A tyrosine set in a strand, with aliphatic side chains and lysine-bearing loops nearby, is the landmark of this site on a CarD-like/TRCF RNAP-interacting domain-containing protein from Clostridia. The binder is a nanobody. Every structure and binding outcome described here is computed rather than measured.

Target sequence: MFEIGDKVVYGVVGVCEVENIDTPPIKGISGDYYFLQPVFDSKGIIYSPVDSNKVMIRSIMTVKECDKLKERARNCKKDGELSEKVTPMQYDEHMKSQDALKLMHLIRALYVIKNERAKDLRKMKSADSRMLLAARKLLYGEFAAVYNQTFDEVAEEMDAFLSVD

Starting nanobody: QVQLVETGGGLVQAGGSLRLSCVASGGTFDIKIMGWFRQAPGKERDFVAGILLINDPPYYQDSVKGRFTISRDNAKNTVYLQMNSLKPEDTAVYYCKANRGYDFFGPSEYDVWGRGTLVTVSS

This is the structural model for those sequences.
């Protein structure tokens, strides 16, 4: 149960703030909904039923949780889990997991692919590039909200850790 | 210039079923939400069902919950409305709506509407 003012991760939309908990101003709709304002996208309010479990919603991480993930990112080359390949069949599962470690793993795996292709003077495939951008938006947006930093400040640091060859 | 085309309307007896389709074309990659409204003769256009294209909680008007199911096929840029246990009061023109923002229910310059498809439910 979330409260007004809480920051949450709302599926693949990313970080939202709970602006209100009420019945939407829509004729013929009843029950309580979270009114979710995406923090990094100003294109309107999302209404999410309070008692729905069809879209995963969770509180943003704590600073300590983010610090632990950053430490793993610093050591990603030696990390067994982060070194595992992620196949395109697994991208959607990682994006929808509500698990920041799985998102970080996807970002790392895509950077490994990018680095390998760069050795042959090849760019990333379009689909992989779009997935990397989406995964970065989702994870780094959460870090930015937790640390009260800009997206760009977070991205500079985290990309430096995760893109190492 | 997003265009929406509805199909699947028609005449059906009470208790029957219909499936509506709405195909979006022309610059569809920034659409956030799609869904259905309906307008019965002499009444205002009312919300029926909507669905976020990336997160999937469908939204339903109370009177259609359990009878109607909205679904999507992103590969075909198509949203479906499966209408079961139809009643004469479901008779209306059904309009597909798309929005480039998340605000599906209010007036918005981001709204795109289809031409509508007539559903008639006889008793």
């Amino acid at each position: 149960m979330f409260e007004i003012g809480d920051k949450v991760v709302y599926g693949v939309v990313g970080v939202c703030e709970v602006e209100n908990i009420d019945t939407p101003p829509i004729k013929g709709i009843s029950g309580d909904y979270y009114f979710l304002q995406p923090v990094f996208d100003s294109k309107g309010i999302i209404y999410s039923p309070v008692d729905s479990n069809k879209v995963m919603i969770r509180s943003i991480m704590t600073v300590k949780e983010c610090d632990k993930l950053k430490e793993r990112a610093r050591n990603c080359k030696k990390d067994g889990e982060l070194s595992e390949k992620v196949t395109p069949m697994q991208y959607d599962e990682h994006m929808k997991s509500q698990d920041a470690l799985k998102l970080m793993h996807l970002i790392r795996a895509l950077y490994v692919i990018k680095n390998e292709r760069a050795k042959d003077l090849r760019k990333m495939k379009s689909a992989d590039s779009r997935m990397l951008l989406a995964a970065r938006k989702l994870l780094y947006g959460e870090f930015a909200a937790v640390y009260n930093q800009t997206f760009d400040e977070v991205a500079e640091e985290m990309d430096a850790f995760l893109s190492v060859d | 210039q997003v265009q929406l085309v509805e199909t699947g309307g028609g005449l059906v007896q009470a208790g029957g079923s219909l499936r509506l389709s709405c195909v979006a074309s022309g610059g569809t990659f920034d659409i956030k939400i799609m869904g259905w409204f309906r307008q019965a003769p002499g009444k205002e256009r009312d919300f029926v069902a909507g669905i976020l294209l990336i997160n999937d909680p469908p939204y339903y008007q109370d009177s259609v919950k359990g009878r109607f199911t909205i679904s999507r096929d992103n590969a075909k840029n198509t949203v479906y409305l499966q209408m079961n246990s139809l009643k004469p009061e479901d008779t209306a023109v059904y309009y597909c709506k798309a929005n480039r923002g998340y605000d599906f229910f209010g007036p918005s310059e981001y709204d795109v509407w289809g031409r509508g498809t007539l559903v008639t439910v006889s008793s």

Numbering runs sequentially along each chain, without an antibody scheme. The landmark tyrosine, Y47, meets the nanobody's CDR2, as do target Y10, V12 and V55. CDR3 reaches target V13, P38, K43 and I46, while the framework lies against the target loop from I26 to S30. Each variant is made from and compared with the reference, the best design so far, which is initially the starting nanobody.

## Variant 1: Y102->S

Y102->S in CDR3 is predicted to diminish binding sharply. The tyrosine rests against target V13, P38 and I46 and shares a backbone hydrogen bond with target K43. With serine, the nanobody cannot be placed reliably, perhaps because a small polar group leaves this nonpolar patch uncovered.

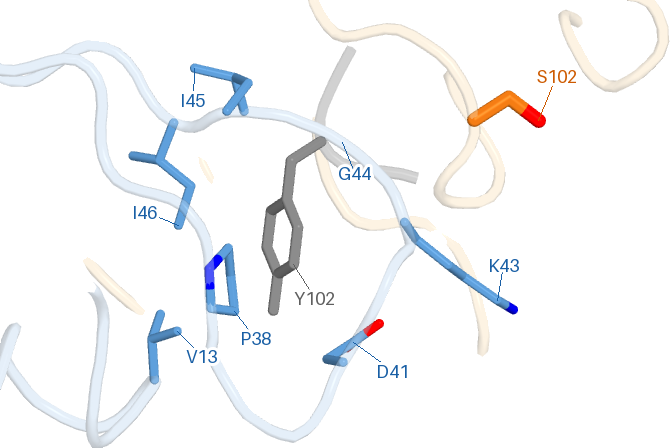
Y102->S is laid onto the earlier pose, with the old side chain gray, the new one orange, and target residues including V13, P38 and I46 blue. In every panel, a dashed line is a polar contact in that particular model; the text counts only contacts that most of the models share.

## Variant 2: I54->V

In CDR2, I54->V is predicted to boost binding. Both side chains touch target V12, so the contacts do not explain the gain, although valine, one carbon smaller, may fit more easily. This variant becomes the reference.

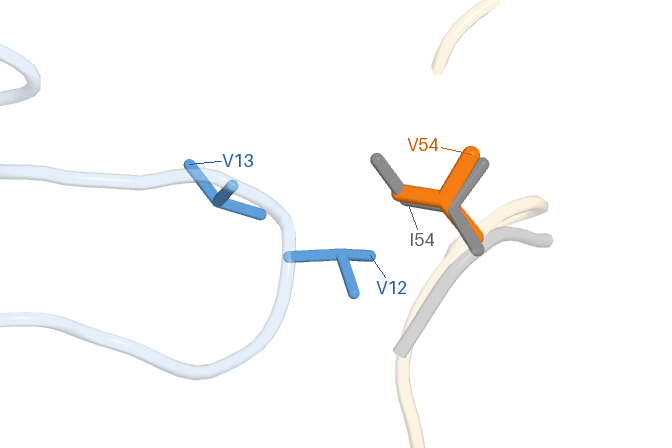
I54->V is shown beside target V12 and V13.

## Variant 3: G101->L

The prediction for G101->L in CDR3 is diminished binding. Glycine only grazes target K43, whereas leucine lies against it. The added contact may be outweighed by crowding or by the loss of glycine's backbone freedom, and G101 stays.

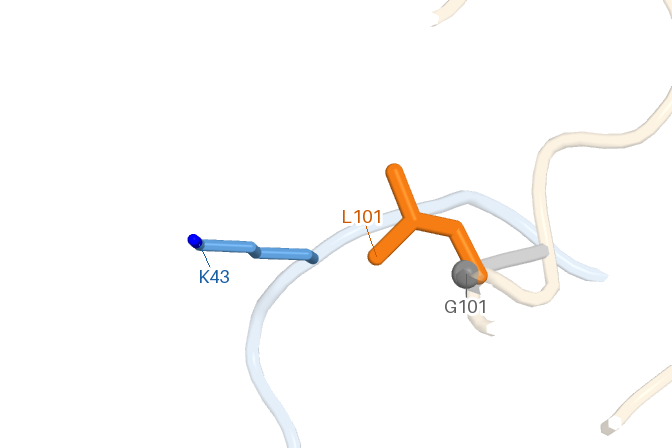
G101->L is shown next to target K43.

## Variant 4: Y102->V

Y102->V is predicted to diminish binding greatly. The reference tyrosine spans target V13, P38, S42, G44 and I46, while the valine variant yields no trustworthy pose. Hydrophobicity alone seems insufficient when the side chain is this short, and tyrosine is kept.

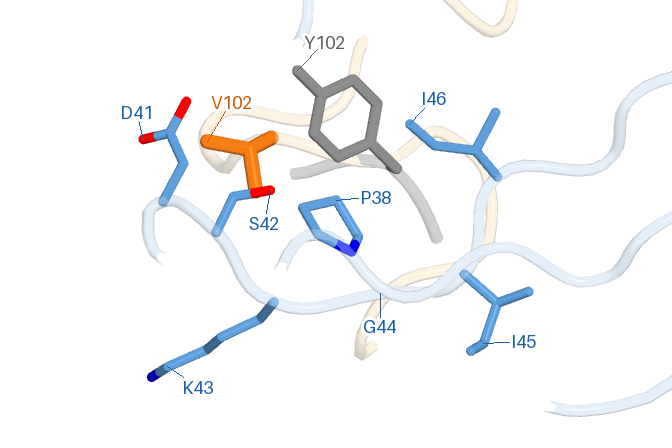
Y102->V is overlaid on the earlier pose near target P38, K43 and I46.

## Variant 5: D56->R

Binding is predicted to diminish steeply with D56->R in CDR2. The aspartate merely brushes target V55, yet arginine leaves the complex without a dependable arrangement. Losing so light a contact hardly explains this; the added bulk or reversed charge may disturb the loop or its approach. D56 remains.

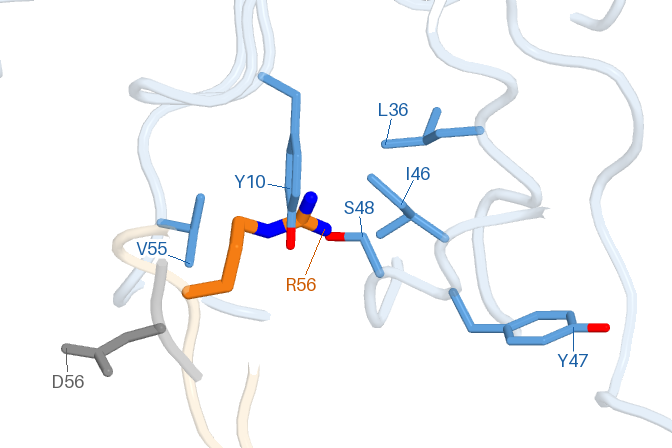
D56->R is laid onto the earlier pose among target residues including Y10, Y47 and V55.

## Variant 6: D103->S

D103->S in CDR3 is predicted to diminish binding. The position's faint contacts shift from target K43 and G44 to I45 and Y47. Binder Y59 gains contact with target Y33, but binder D62 loses its hydrogen bond to the target S30 backbone, and binder Y102 leaves target G44. The aspartate, which is retained, may help orient the loop through attraction to the target lysine.

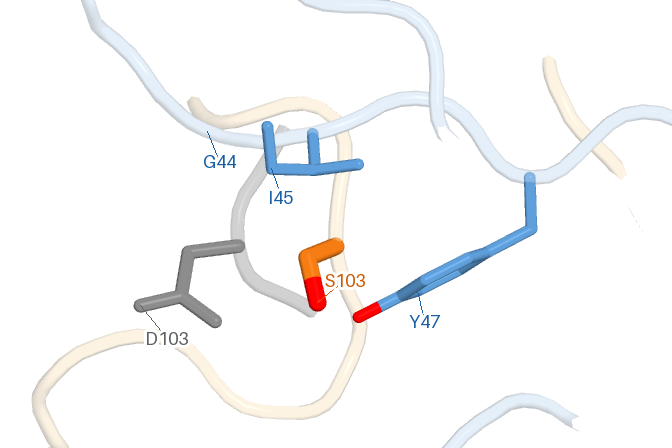
D103->S appears with target G44, I45 and Y47.

## Variant 7: P57->V

A boost in binding is predicted for P57->V in CDR2. Proline lies against target K54 and V55, whereas valine settles on target P49. Its neighbours also gain: binder V54 reaches target V13, binder N55 forms a hydrogen bond to target Y10, and binder Y59 meets target Y33. Removing proline's backbone constraint plausibly lets CDR2 seat more closely. The reference now carries V54 and V57.

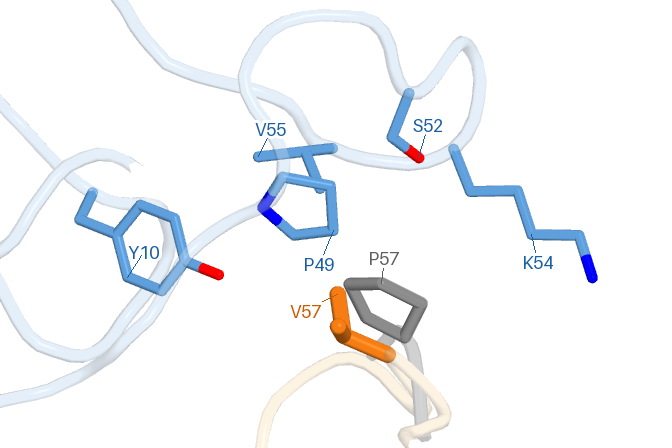
P57->V is shown with target residues including P49, K54 and V55.

## Variant 8: N99->D

N99->D in CDR3 is predicted to diminish binding. Neither residue keeps a stable contact with the target, so the new charge presumably acts indirectly. Binder Y110 gains contact with target K43, while binder V57 comes away from target P49. The mutation is dropped.

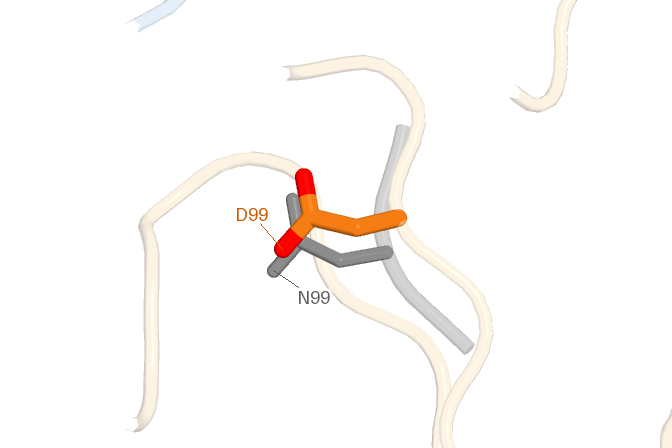
N99->D is shown with no target residue close enough to draw.

## Variant 9: V54->A

V54->A leaves predicted binding essentially unchanged. Valine sits against target V12 and V13, while alanine only skims them and target K96. Given the earlier preference for valine over isoleucine, avoiding excess bulk may matter more here than maximizing contact. The reference keeps V54.

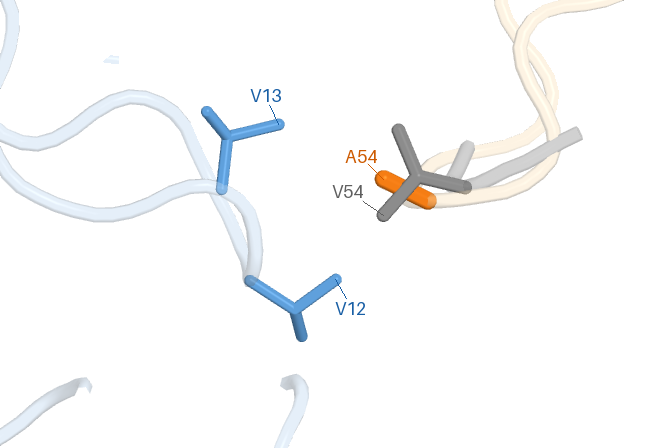
V54->A is shown facing target V12 and V13.

## Variant 10: Y102->G

With Y102->G, binding is predicted to diminish severely. Glycine holds no lasting contact, giving up target P38, G44 and I46 along with the backbone hydrogen bond to target K43. That bond uses no side-chain atoms, so its loss suggests that the side chain helps hold the backbone in place. Tyrosine stays.

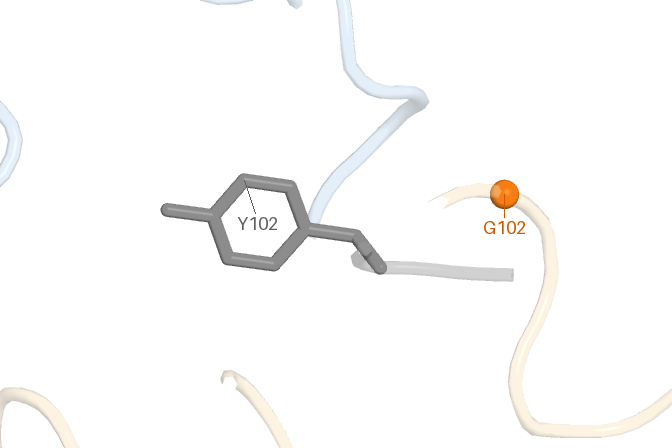
Y102->G is shown with the old binder laid onto the new pose and no target residue near enough to draw.

## Variant 11: L52->Y

L52->Y in CDR2 is predicted to diminish binding strongly. Leucine touches target Y10, whereas tyrosine meets target I46 and hydrogen-bonds to the target Y47 backbone. Binder Y102 trades target G44 for V13, and binder F105 loses target Y47. The larger ring may intrude where CDR3 needs to sit, costing more than its hydrogen bond returns. L52 is retained.

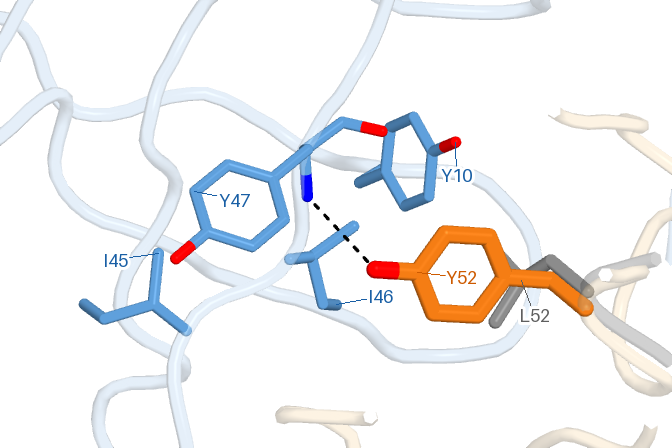
L52->Y appears among target Y10, I45, I46 and Y47.

## Variant 12: V57->D

Diminished binding is predicted for V57->D. Aspartate exchanges valine's contact with target P49 for a hydrogen bond to target Y10 and contact with target V55, while binder Y102 gains contact with target K43. Stripping water from a carboxylate in these largely nonpolar surroundings may cost more than the bond repays. Valine remains.

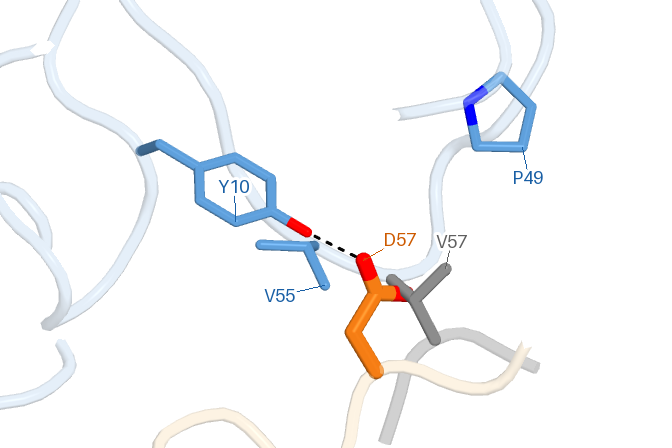
V57->D is shown with target Y10, P49 and V55.

## Variant 13: Y59->F

Y59->F in CDR2 is predicted to diminish binding greatly. Tyrosine nestles against target Y33 and Y47 and hydrogen-bonds to the backbone of the latter. Phenylalanine keeps only a glancing contact with target Y33, and binder Y102 loses target G44. Since the two side chains differ only by a hydroxyl, that group probably fixes the ring in position. Y59 stays.

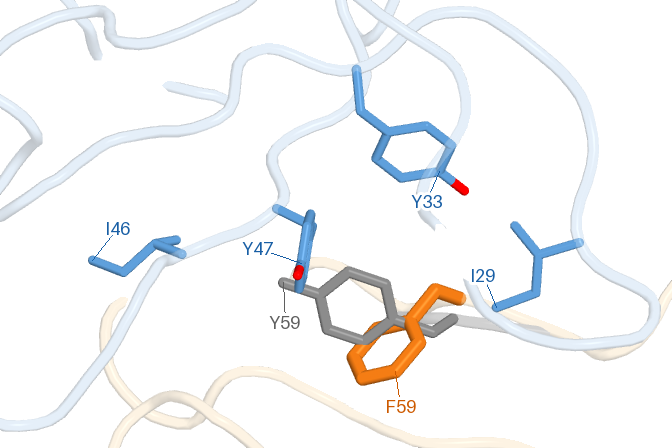
Y59->F is shown beside target I29, Y33, I46 and Y47.

## Variant 14: Y59->D

For Y59->D, the prediction is sharply diminished binding. No reliable pose emerges to replace the one in which tyrosine engages target Y33 and Y47. Aspartate is polar, but it lacks the ring, the reach and the hydrogen-bond donor that this position appears to use. The reference is unchanged.

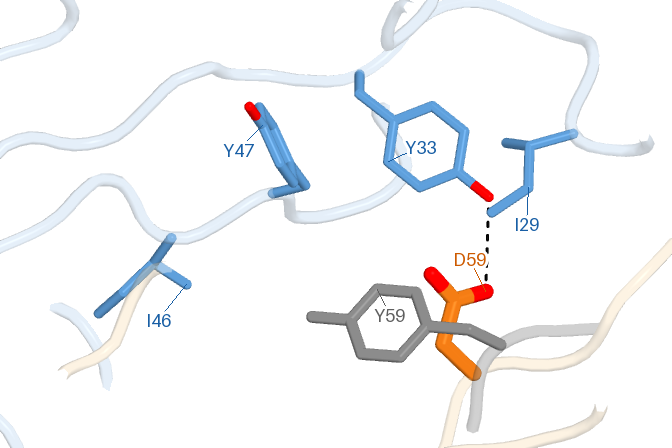
Y59->D is laid onto the earlier pose near target I29, Y33, I46 and Y47.

## Variant 15: G106->K

G106->K in CDR3 is predicted to boost binding. Neither residue touches the target consistently, so the contacts offer no explanation. Replacing glycine might restrain the loop beside binder F105, or the charge might act at a distance. K106 joins V54 and V57 in the reference.

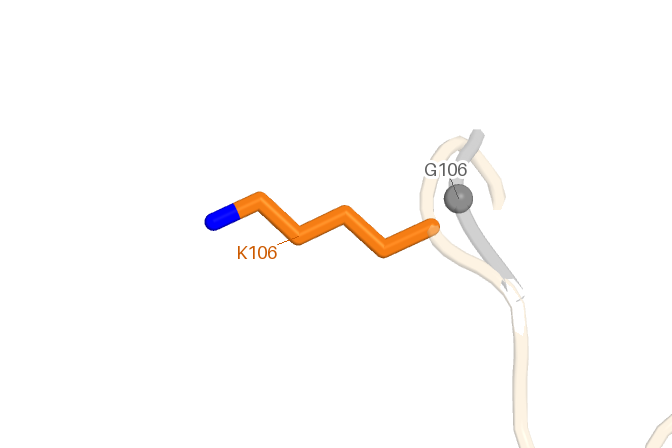
G106->K is shown with no target residue within drawing range.

## Variant 16: Y102->R

Binding is predicted to diminish with Y102->R. Arginine keeps the contacts with target K43 and I46, including the backbone hydrogen bond, and adds a salt bridge to target D41. However, it loses target V13 and P38. Its long side chain seems to do part of the ring's job, but the ion pair apparently cannot make up for the lost nonpolar coverage. Tyrosine is kept.

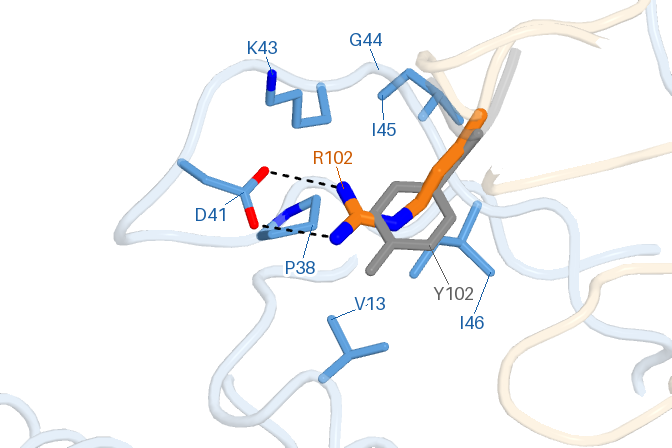
Y102->R appears with target residues including V13, P38, D41, K43 and I46.

## Variant 17: I33->V

I33->V in CDR1 is predicted to leave binding about the same. Neither side chain has a persistent target contact. Elsewhere, binder L52 gains contact with target Y10, and binder D103 meets target Y47 and forms a backbone hydrogen bond with target I45. These additions bring no clear computed benefit, and the nanobody keeps I33.

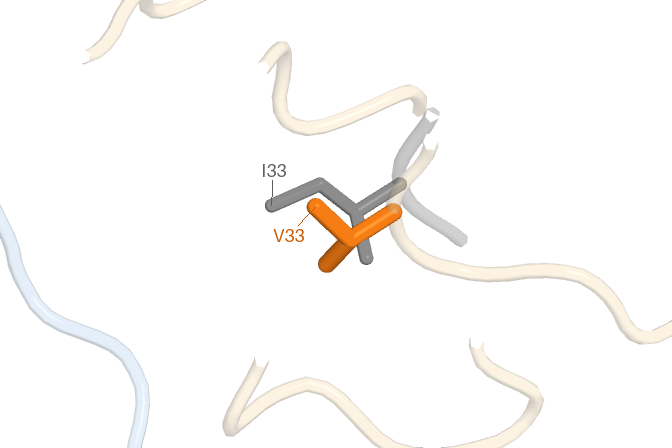
I33->V is shown with no target residue close enough to include.

## Variant 18: N55->I

In CDR2, N55->I is predicted to diminish binding. Isoleucine replaces the hydrogen bond to target Y10 with nonpolar contacts to target Y10 and V55. Binder V57 slides from target P49 to V55, and binder V54 loses target V13. The asparagine, which stays, may keep its neighbours aligned through that bond.

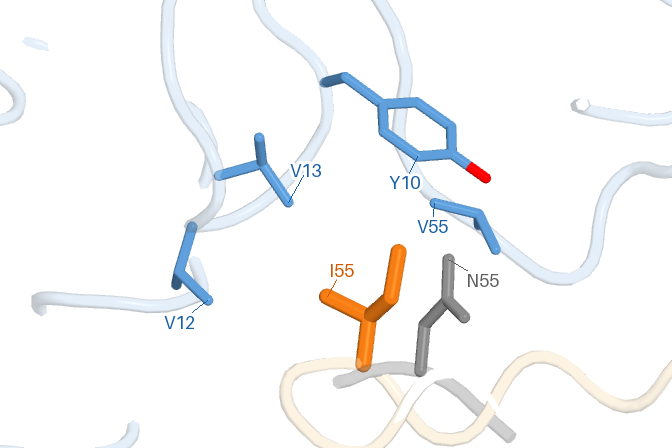
N55->I is shown among target Y10, V12, V13 and V55.

## The final design

The best design carries I54->V + P57->V + G106->K. Together these mutations are predicted to boost binding greatly over the starting nanobody, and the interface is modelled with confidence.

Final nanobody: QVQLVETGGGLVQAGGSLRLSCVASGGTFDIKIMGWFRQAPGKERDFVAGILLVNDVPYYQDSVKGRFTISRDNAKNTVYLQMNSLKPEDTAVYYCKANRGYDFFKPSEYDVWGRGTLVTVSS

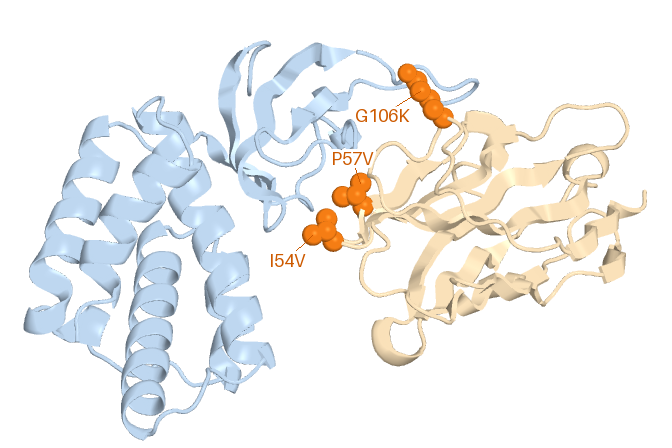
The whole final complex shows the target in pale blue and the binder in pale orange, with the side chains from I54->V + P57->V + G106->K as orange spheres.

## What this target wants

The predictions favor tyrosine at binder positions 59 and 102. Y59 lays its ring against target Y33 and Y47 and appears to depend on its hydroxyl for the bond to the Y47 backbone. Y102 covers target V13, P38 and I46 while its backbone pairs with target K43. Around them, binder F47 and F105 cover target I26 and I29, and binder D62 hydrogen-bonds to target G28 and S30, though no variant tests these supporting positions.

In CDR2, the predictions favor leucine over tyrosine at 52, a small nonpolar residue at 54, a hydrogen-bonding asparagine at 55, and valine at 57 against target P49. In CDR3, they favor keeping N99, G101 and D103 and placing lysine at 106, despite its lack of steady contact.

They weigh most heavily against a short side chain at 102, phenylalanine or aspartate at 59, tyrosine at 52 and arginine at 56. They also disfavor aspartate at 57 and arginine at 102, where a new hydrogen bond or salt bridge comes at the expense of an existing nonpolar fit.